# Mutations in a minibinder modelled against a HicB family antitoxin

A phenylalanine on a β-strand sits at the centre of this site on the HicB family antitoxin from Oscillospiraceae, a component of a type II toxin-antitoxin system. The starting 63-residue minibinder laid its first helix against that ring and paired its third strand with the target's strand. All structures and binding effects described here were computed, and none was measured in an experiment.

Target sequence: MIYSYPGCFFQRPDGKYCVVFSDLNNLAAFGSSFDQALANAVNLLAGYIYNLIMKKERIPEPSDIQTLRPYVGDGYSRAFFQTVNVDVDEYAKYYYNSKTEATVTLPRWLEEYARREQIDISAVIQAYLTERYNKQHTVG

Starting binder: MSQYELTAEDIFDLAEQVKELSKENPKVTFEFTAKNGKKFRVKGSGEQLSDDLYLVQWNVEKL

Structure prediction before any mutation:
């Protein structure tokens, strides 16, 4: 699912950037260049929205970029707005690939069957969920 | 709202200060003095999301 938020890009004379999402309590990312800051902002935004979804928390409405007030210029550092788009599902696939634990509840006879047969329940669940995800994200 | 009284360099400095202070304690409160002399109370937070990605957030209140 694609989420879009306006980001304010703050540029220093040395080319370093900070990107701030005012709609998300000033969620901010840093970069040593525009491209690095944008890449970090995409990852940060995707991760932040993903955590809200997982926690079943309210996802803030994005502001209309045309209604945002420009920042006061200082003659050396600059600020501009640009929409940042993220695919949260693709982010989760690539960046939260570390293992985590989940608790499953099985009928006793099924848990005993799996244990007796030395079936790796985690591998079975992982294979099924991965296949289901791939079918949802490859159907054109 | 209040952060629109800050220059681009002020915002950058503020964000970096939240990042550095939050490495010791994930939630931080401090006073920030902008280049125009105005003072703000900052309530911020930071979290390491991966080896290469650090999240910061903040809110400001003009003093």
């Amino acid at each position: 699912m694609i989420y879009s938020y306006p980001g304010c890009f703050f540029q220093r004379p040395d080319g370093k950037y900070c990107v701030v999402f005012s709609d998300l309590n000033n969620l901010a990312a840093f970069g040593s260049s525009f491209d690095q800051a944008l890449a970090n902002a995409v990852n940060l935004l995707a991760g932040y929205i993903y955590n809200l979804i997982m926690k079943k928390e309210r996802i803030p409405e994005p502001s209309d970029i045309q209604t945002l007030r420009p920042y006061v210029g200082d003659g050396y550092s600059r600020a501009f707005f640009q929409t940042v788009n993220v695919d949260v599902d693709e982010y989760a696939k690539y960046y939260y690939n570390s293992k985590t634990e989940a608790t499953v509840t099985l009928p006793r006879w099924l848990e005993e069957y799996a244990r007796r047969e030395q079936i790796d329940i985690s591998a079975v669940i992982q294979a099924y969920l991965t296949e289901r995800y791939n079918k949802q994200h490859t159907v054109g | 709202m209040s952060q629109y009284e800050l220059t681009a360099e002020d915002i950058f400095d503020l964000a970096e200060q939240v990042k550095e202070l939050s490495k010791e304690n994930p939630k931080v409160t401090f006073e920030f003095t902008a280049k125009n002399g105005k003072k703000f109370r900052v309530k911020g937070s930071g979290e390491q999301l991966s080896d290469d990605l650090y999240l910061v957030q903040w809110n400001v209140e003009k003093l």

Every mutation was in the binder. Each mutant was made from, and compared with, the incumbent, the best design up to that point.

## A15→M

A15→M made predicted binding far weaker. In the first helix, A15 had rested its methyl group against the central phenylalanine, target F30. The mutant had no reliable pose, possibly because methionine needed more room than the helix left.

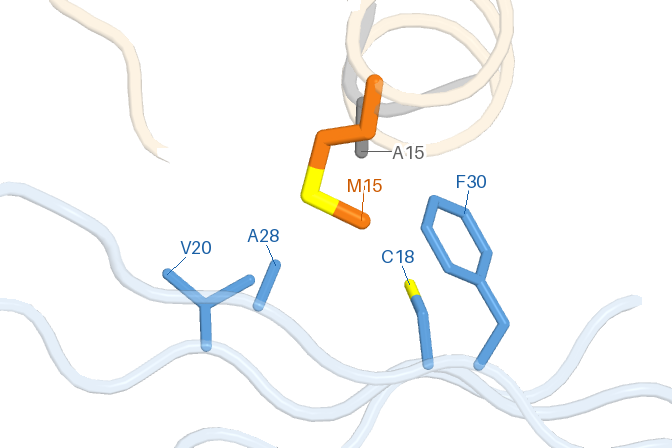
A15→M is shown near target C18, V20, A28 and F30, with the old side chain gray, the new one orange and target residues blue. Throughout, dashed lines are the polar contacts of just the one model drawn; the text follows the consensus of the predictions, so the two can differ.

## E9→V, I11→L and A15→V

Predicted binding was much weaker with E9→V, I11→L and A15→V. Along the helix, E9 had lain near the like-charged target D74, I11 against target F10 and Y71, and A15 against F30. No dependable complex emerged, and no single mutation could be blamed.

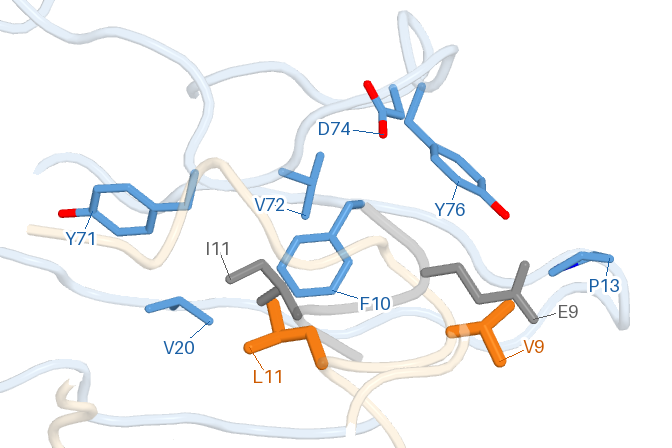
I11→L and E9→V are shown near target F10, Y71 and D74.

## F12→K

With F12→K, predicted binding became far weaker. The helix's F12 ring had nestled among target R12, K16, Y17, C18 and F30. Lysine probably removed a broad nonpolar surface while bringing positive charge near two basic residues, and the binder could not be placed with confidence.

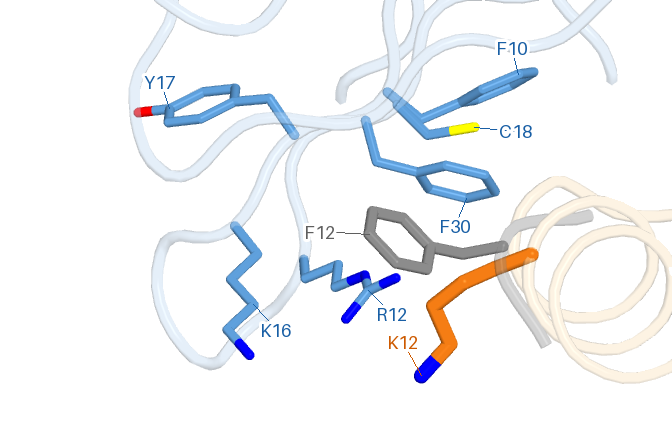
F12→K is shown among target R12, K16, Y17, C18 and F30.

## Q57→E

Q57→E gave much weaker predicted binding. On the third strand, Q57 had hydrogen-bonded to target Y48 and the L24 backbone while touching N25 and L27. The mutant's pose was uncertain, but a partly buried negative charge was a plausible cause.

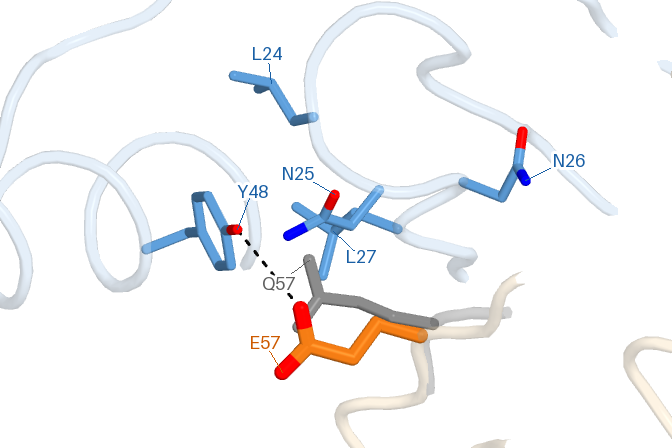
Q57→E is shown beside target L24, N25, L27 and Y48.

## A15→L

Predicted binding was weaker after A15→L. Leucine kept alanine's contact with target F30 and also reached C18 and A28, but binder E16 lost its hold on F30. As with methionine, the extra bulk may have disturbed the seating of the helix.

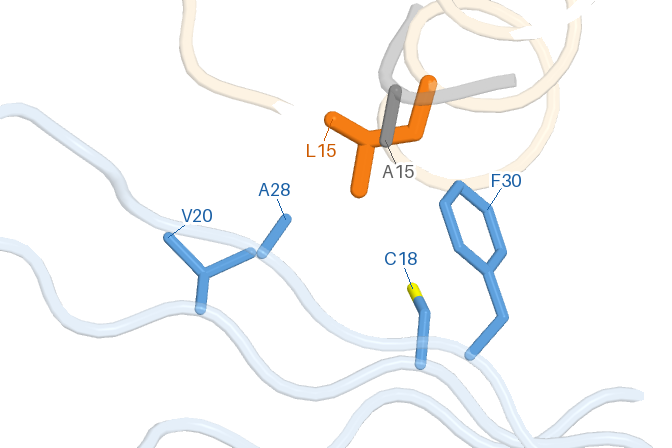
A15→L is shown beside target C18, A28 and F30.

## A8→P

A8→P produced stronger predicted binding and became the incumbent. At the start of the helix, alanine had touched target F10 and R78, whereas proline met F10, D74, S77 and A79. Proline suits a helix's first turn, and its rigid ring may have fitted this patch more closely.

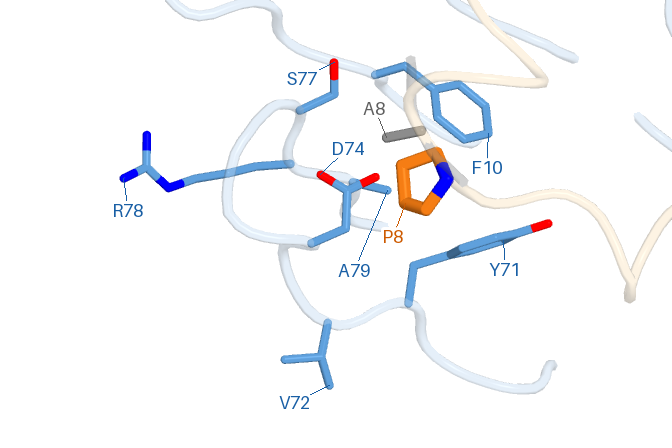
A8→P is shown near target F10, D74, S77, R78 and A79.

## E9→D

E9→D led to weaker predicted binding. In the new incumbent, E9 formed a salt bridge with target R12, lay against Y76 and hydrogen-bonded to S77 and, through its backbone, D74. The shorter aspartate only grazed Y76, and binder Q3 lost its hydrogen bond to target N26. Those losses probably explained the result in this background.

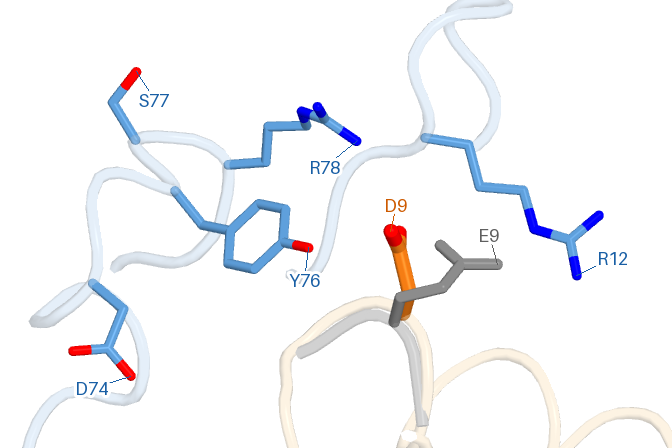
E9→D is shown near target R12, D74, Y76 and S77.

## V56→W

Predicted binding was far weaker for V56→W. V56 had joined the third strand to target A28 through backbone hydrogen bonding, with its side chain against A28 and F30. No credible pose was found, suggesting that the indole was too large for the strand junction.

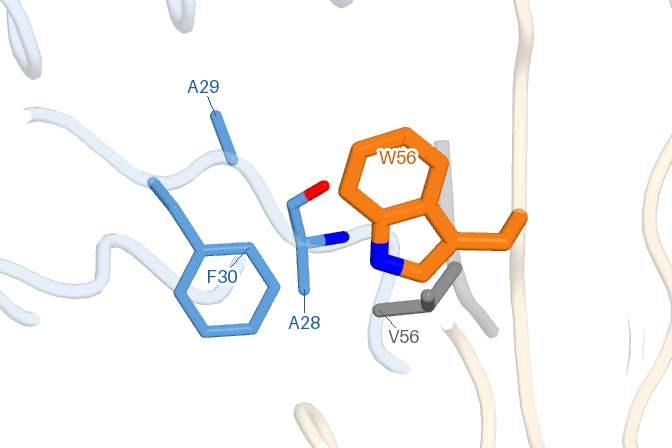
V56→W is shown beside target A28, A29 and F30.

## I11→L, F12→M and E16→H

Together, I11→L, F12→M and E16→H made predicted binding much weaker. I11 had touched target F10, F12 had occupied the patch around C18, and E16 had paired with R12 and leaned on F30. Losing both an aromatic ring and an acid may have been costly, but the unresolved pose left their shares unknown.

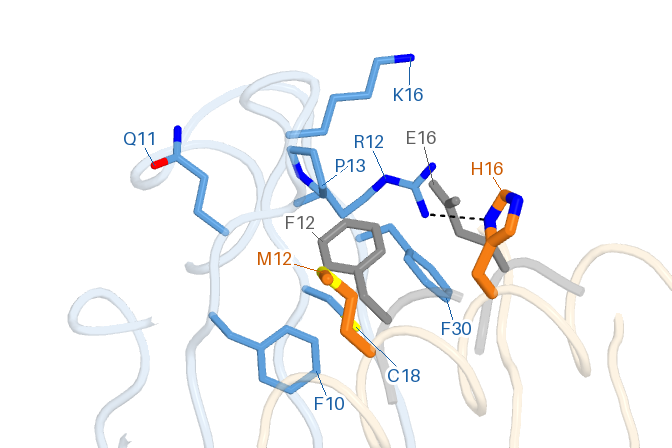
F12→M and E16→H are shown near target F10, R12, C18 and F30.

## E9→D, N36→D and S50→G

Predicted binding was stronger with E9→D, N36→D and S50→G, and all three were carried forward. D9 kept glutamate's contacts with target Y76 and S77 but not its bonds to R12 and D74, and binder E16 left F30. Positions 36, in a loop, and 50, on the second strand, had no persistent target contact before or after. Since E9→D alone had been unfavourable, the other mutations presumably contributed indirectly, though the contacts did not show how.

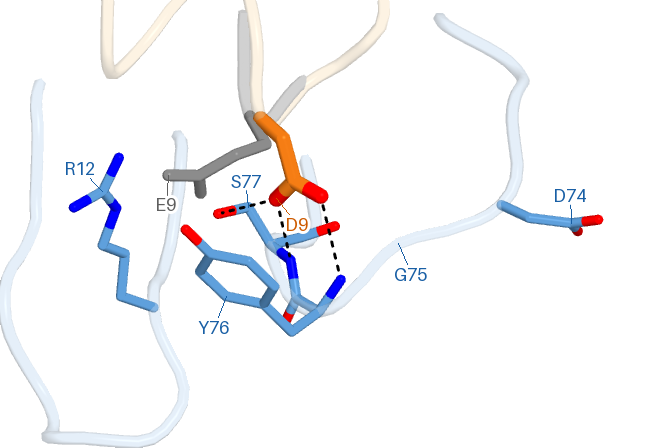
E9→D is shown near target R12, D74, Y76 and S77.

## L55→I

L55→I left predicted binding essentially unchanged, and the incumbent stood. On the third strand, leucine had touched target L27 and L44, while isoleucine touched only L44. This position apparently tolerated a change of shape.

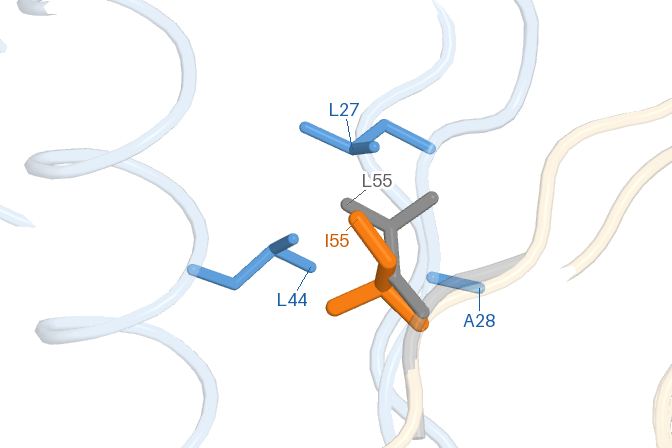
L55→I is shown beside target L27, A28 and L44.

## L6→Y, A15→G and Q57→E

Far weaker predicted binding followed L6→Y, A15→G and Q57→E. The loop residue L6 had only brushed target Y71, A15 had touched F30, and Q57 had bonded to L24 and Y48. The model did not settle on a pose. Q57→E, already damaging alone, could have sufficed, so little was learned about the others.

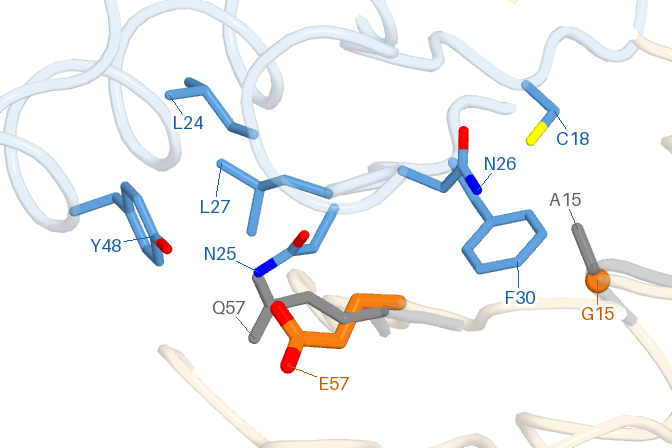
Q57→E and A15→G, laid onto the earlier design's pose, are shown near target L24, L27, F30 and Y48.

## A15→K, K19→L and L49→V

A15→K, K19→L and L49→V gave much weaker predicted binding. K15 still touched target F30, but L19 lost the contact that lysine had made with that ring. Position 49, on the second strand, skimmed target L44 either way. Binder Y4 and F12 gained contacts with target F81 and F30, respectively, while Q3 left Y71 and P8 left S77 and A79. The helix may have shifted, although no mutation was isolated as the cause.

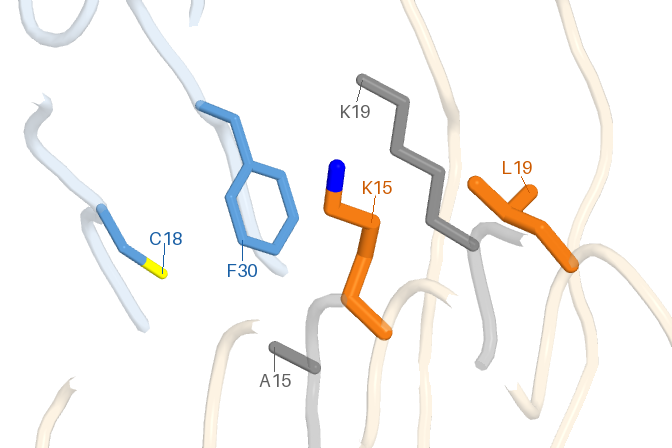
A15→K and K19→L are shown near target C18 and F30.

## D13→V

Predicted binding became far weaker with D13→V. The helix's D13 had formed a salt bridge with target R12, whereas valine made no lasting contact. Binder P8 also left target R78 and A79, and binder D52 lost its backbone bond to N40, despite new packing by the third strand on N43 and Y48. The charge pair probably helped to hold the helix in position.

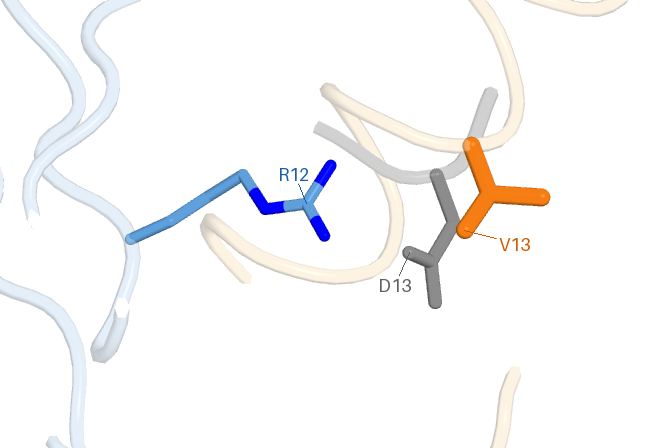
D13→V is shown beside target R12.

## Y4→D, E47→A and L55→R

Combining Y4→D, E47→A and L55→R yielded stronger predicted binding and a new incumbent. R55 lay against target L27 and L44 as leucine had, presumably through its hydrocarbon stem. In the N-terminal loop, D4 gave up tyrosine's contact with target Y71, and Q3 lost its hydrogen bond there. Position 47, on the second strand, remained without a steady partner. The contacts did not explain the gain.

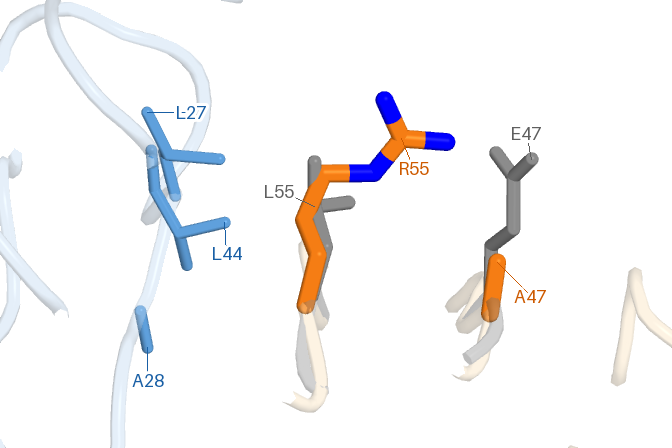
L55→R and E47→A are shown with target L27, A28 and L44.

## Q57→L

Predicted binding was stronger after Q57→L, which was retained. Glutamine had touched target L27 and hydrogen-bonded to the L24 backbone. Leucine gave up that bond but nestled against N25, L27 and Y48. Binder E16 regained target F30 and W58 added a bond to the N26 backbone, while I11 left Y71 and W58 left A28. Taken with Q57→E, this suggested a pocket that rewarded nonpolar packing and disfavoured negative charge.

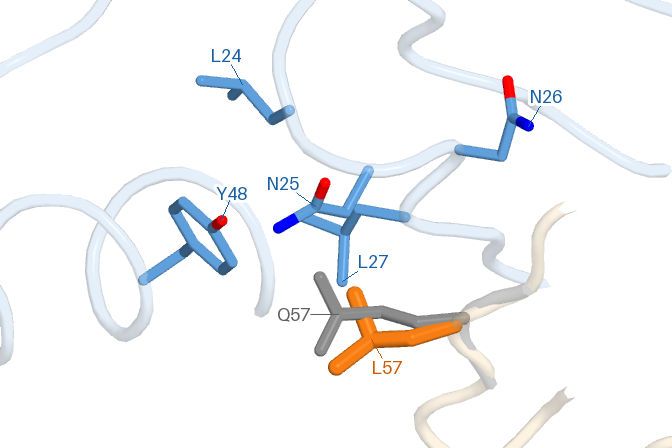
Q57→L is shown beside target L24, N25, L27 and Y48.

## D52→S, R55→F and L57→Y

With D52→S, R55→F and L57→Y, predicted binding was weaker. In the loop before the third strand, S52 lost aspartate's backbone bond to target N40. F55 still touched L27 and L44, but Y57 kept only L27, losing N25 and Y48. Neighbouring binder residues lost some contacts, including the added W58 bond to target N26, and gained others. Two aromatic rings may have crowded the strand, but their effects could not be separated from that of S52.

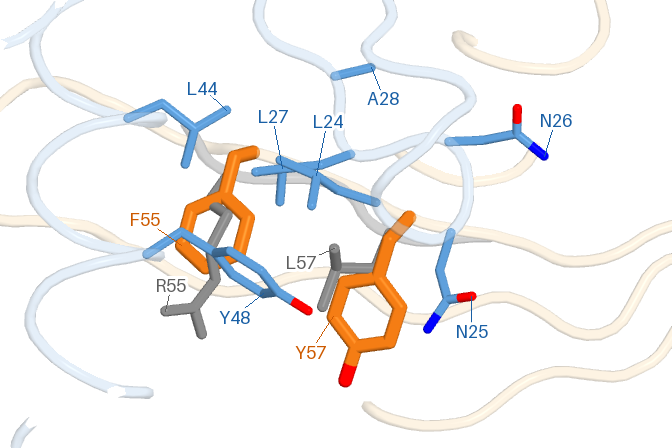
L57→Y and R55→F are shown near target N25, L27, L44 and Y48.

## The final design

The best design was the Q57→L mutant, which also carried Y4→D, A8→P, E9→D, N36→D, E47→A, S50→G and L55→R. Its predicted binding was far stronger than that of the starting binder, and its interface was modelled with confidence. In this complex, D9 bonded to target R12, D74 and S77.

Final binder: MSQDELTPDDIFDLAEQVKELSKENPKVTFEFTAKDGKKFRVKGSGAQLGDDLYRVLWNVEKL

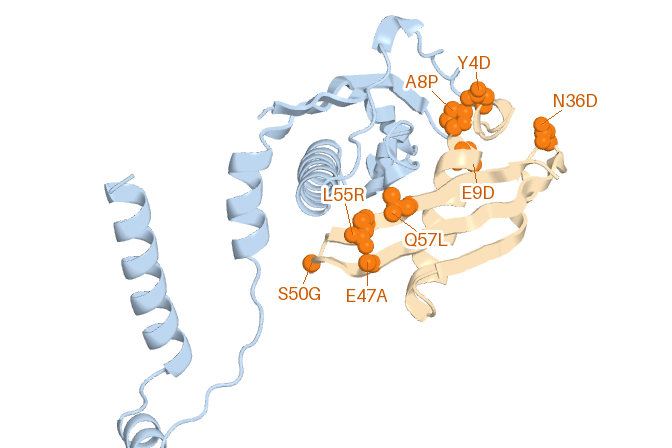
The final complex is shown with the target pale blue, the binder pale orange and the side chains that differ from the start as orange spheres.

## What the target favoured

On the helix, the predictions favoured proline at binder position 8 against target F10, phenylalanine at 12 in the patch around C18, and a small alanine at 15 against F30. Acids at 9, 13 and 16 surrounded target R12. The evidence was clearest for D13, while the preferred length at 9 depended on the rest of the sequence.

On the third strand, the favoured design paired the backbones of V56 and W58 with target A28 and N25. It covered the target's L27, L44 and Y48 surface with L53, a side chain with a nonpolar stem at 55, and leucine at 57. The predictions argued against added bulk at 15 or 56, positive charge at 12, negative charge at 57 and removal of the acid at 13.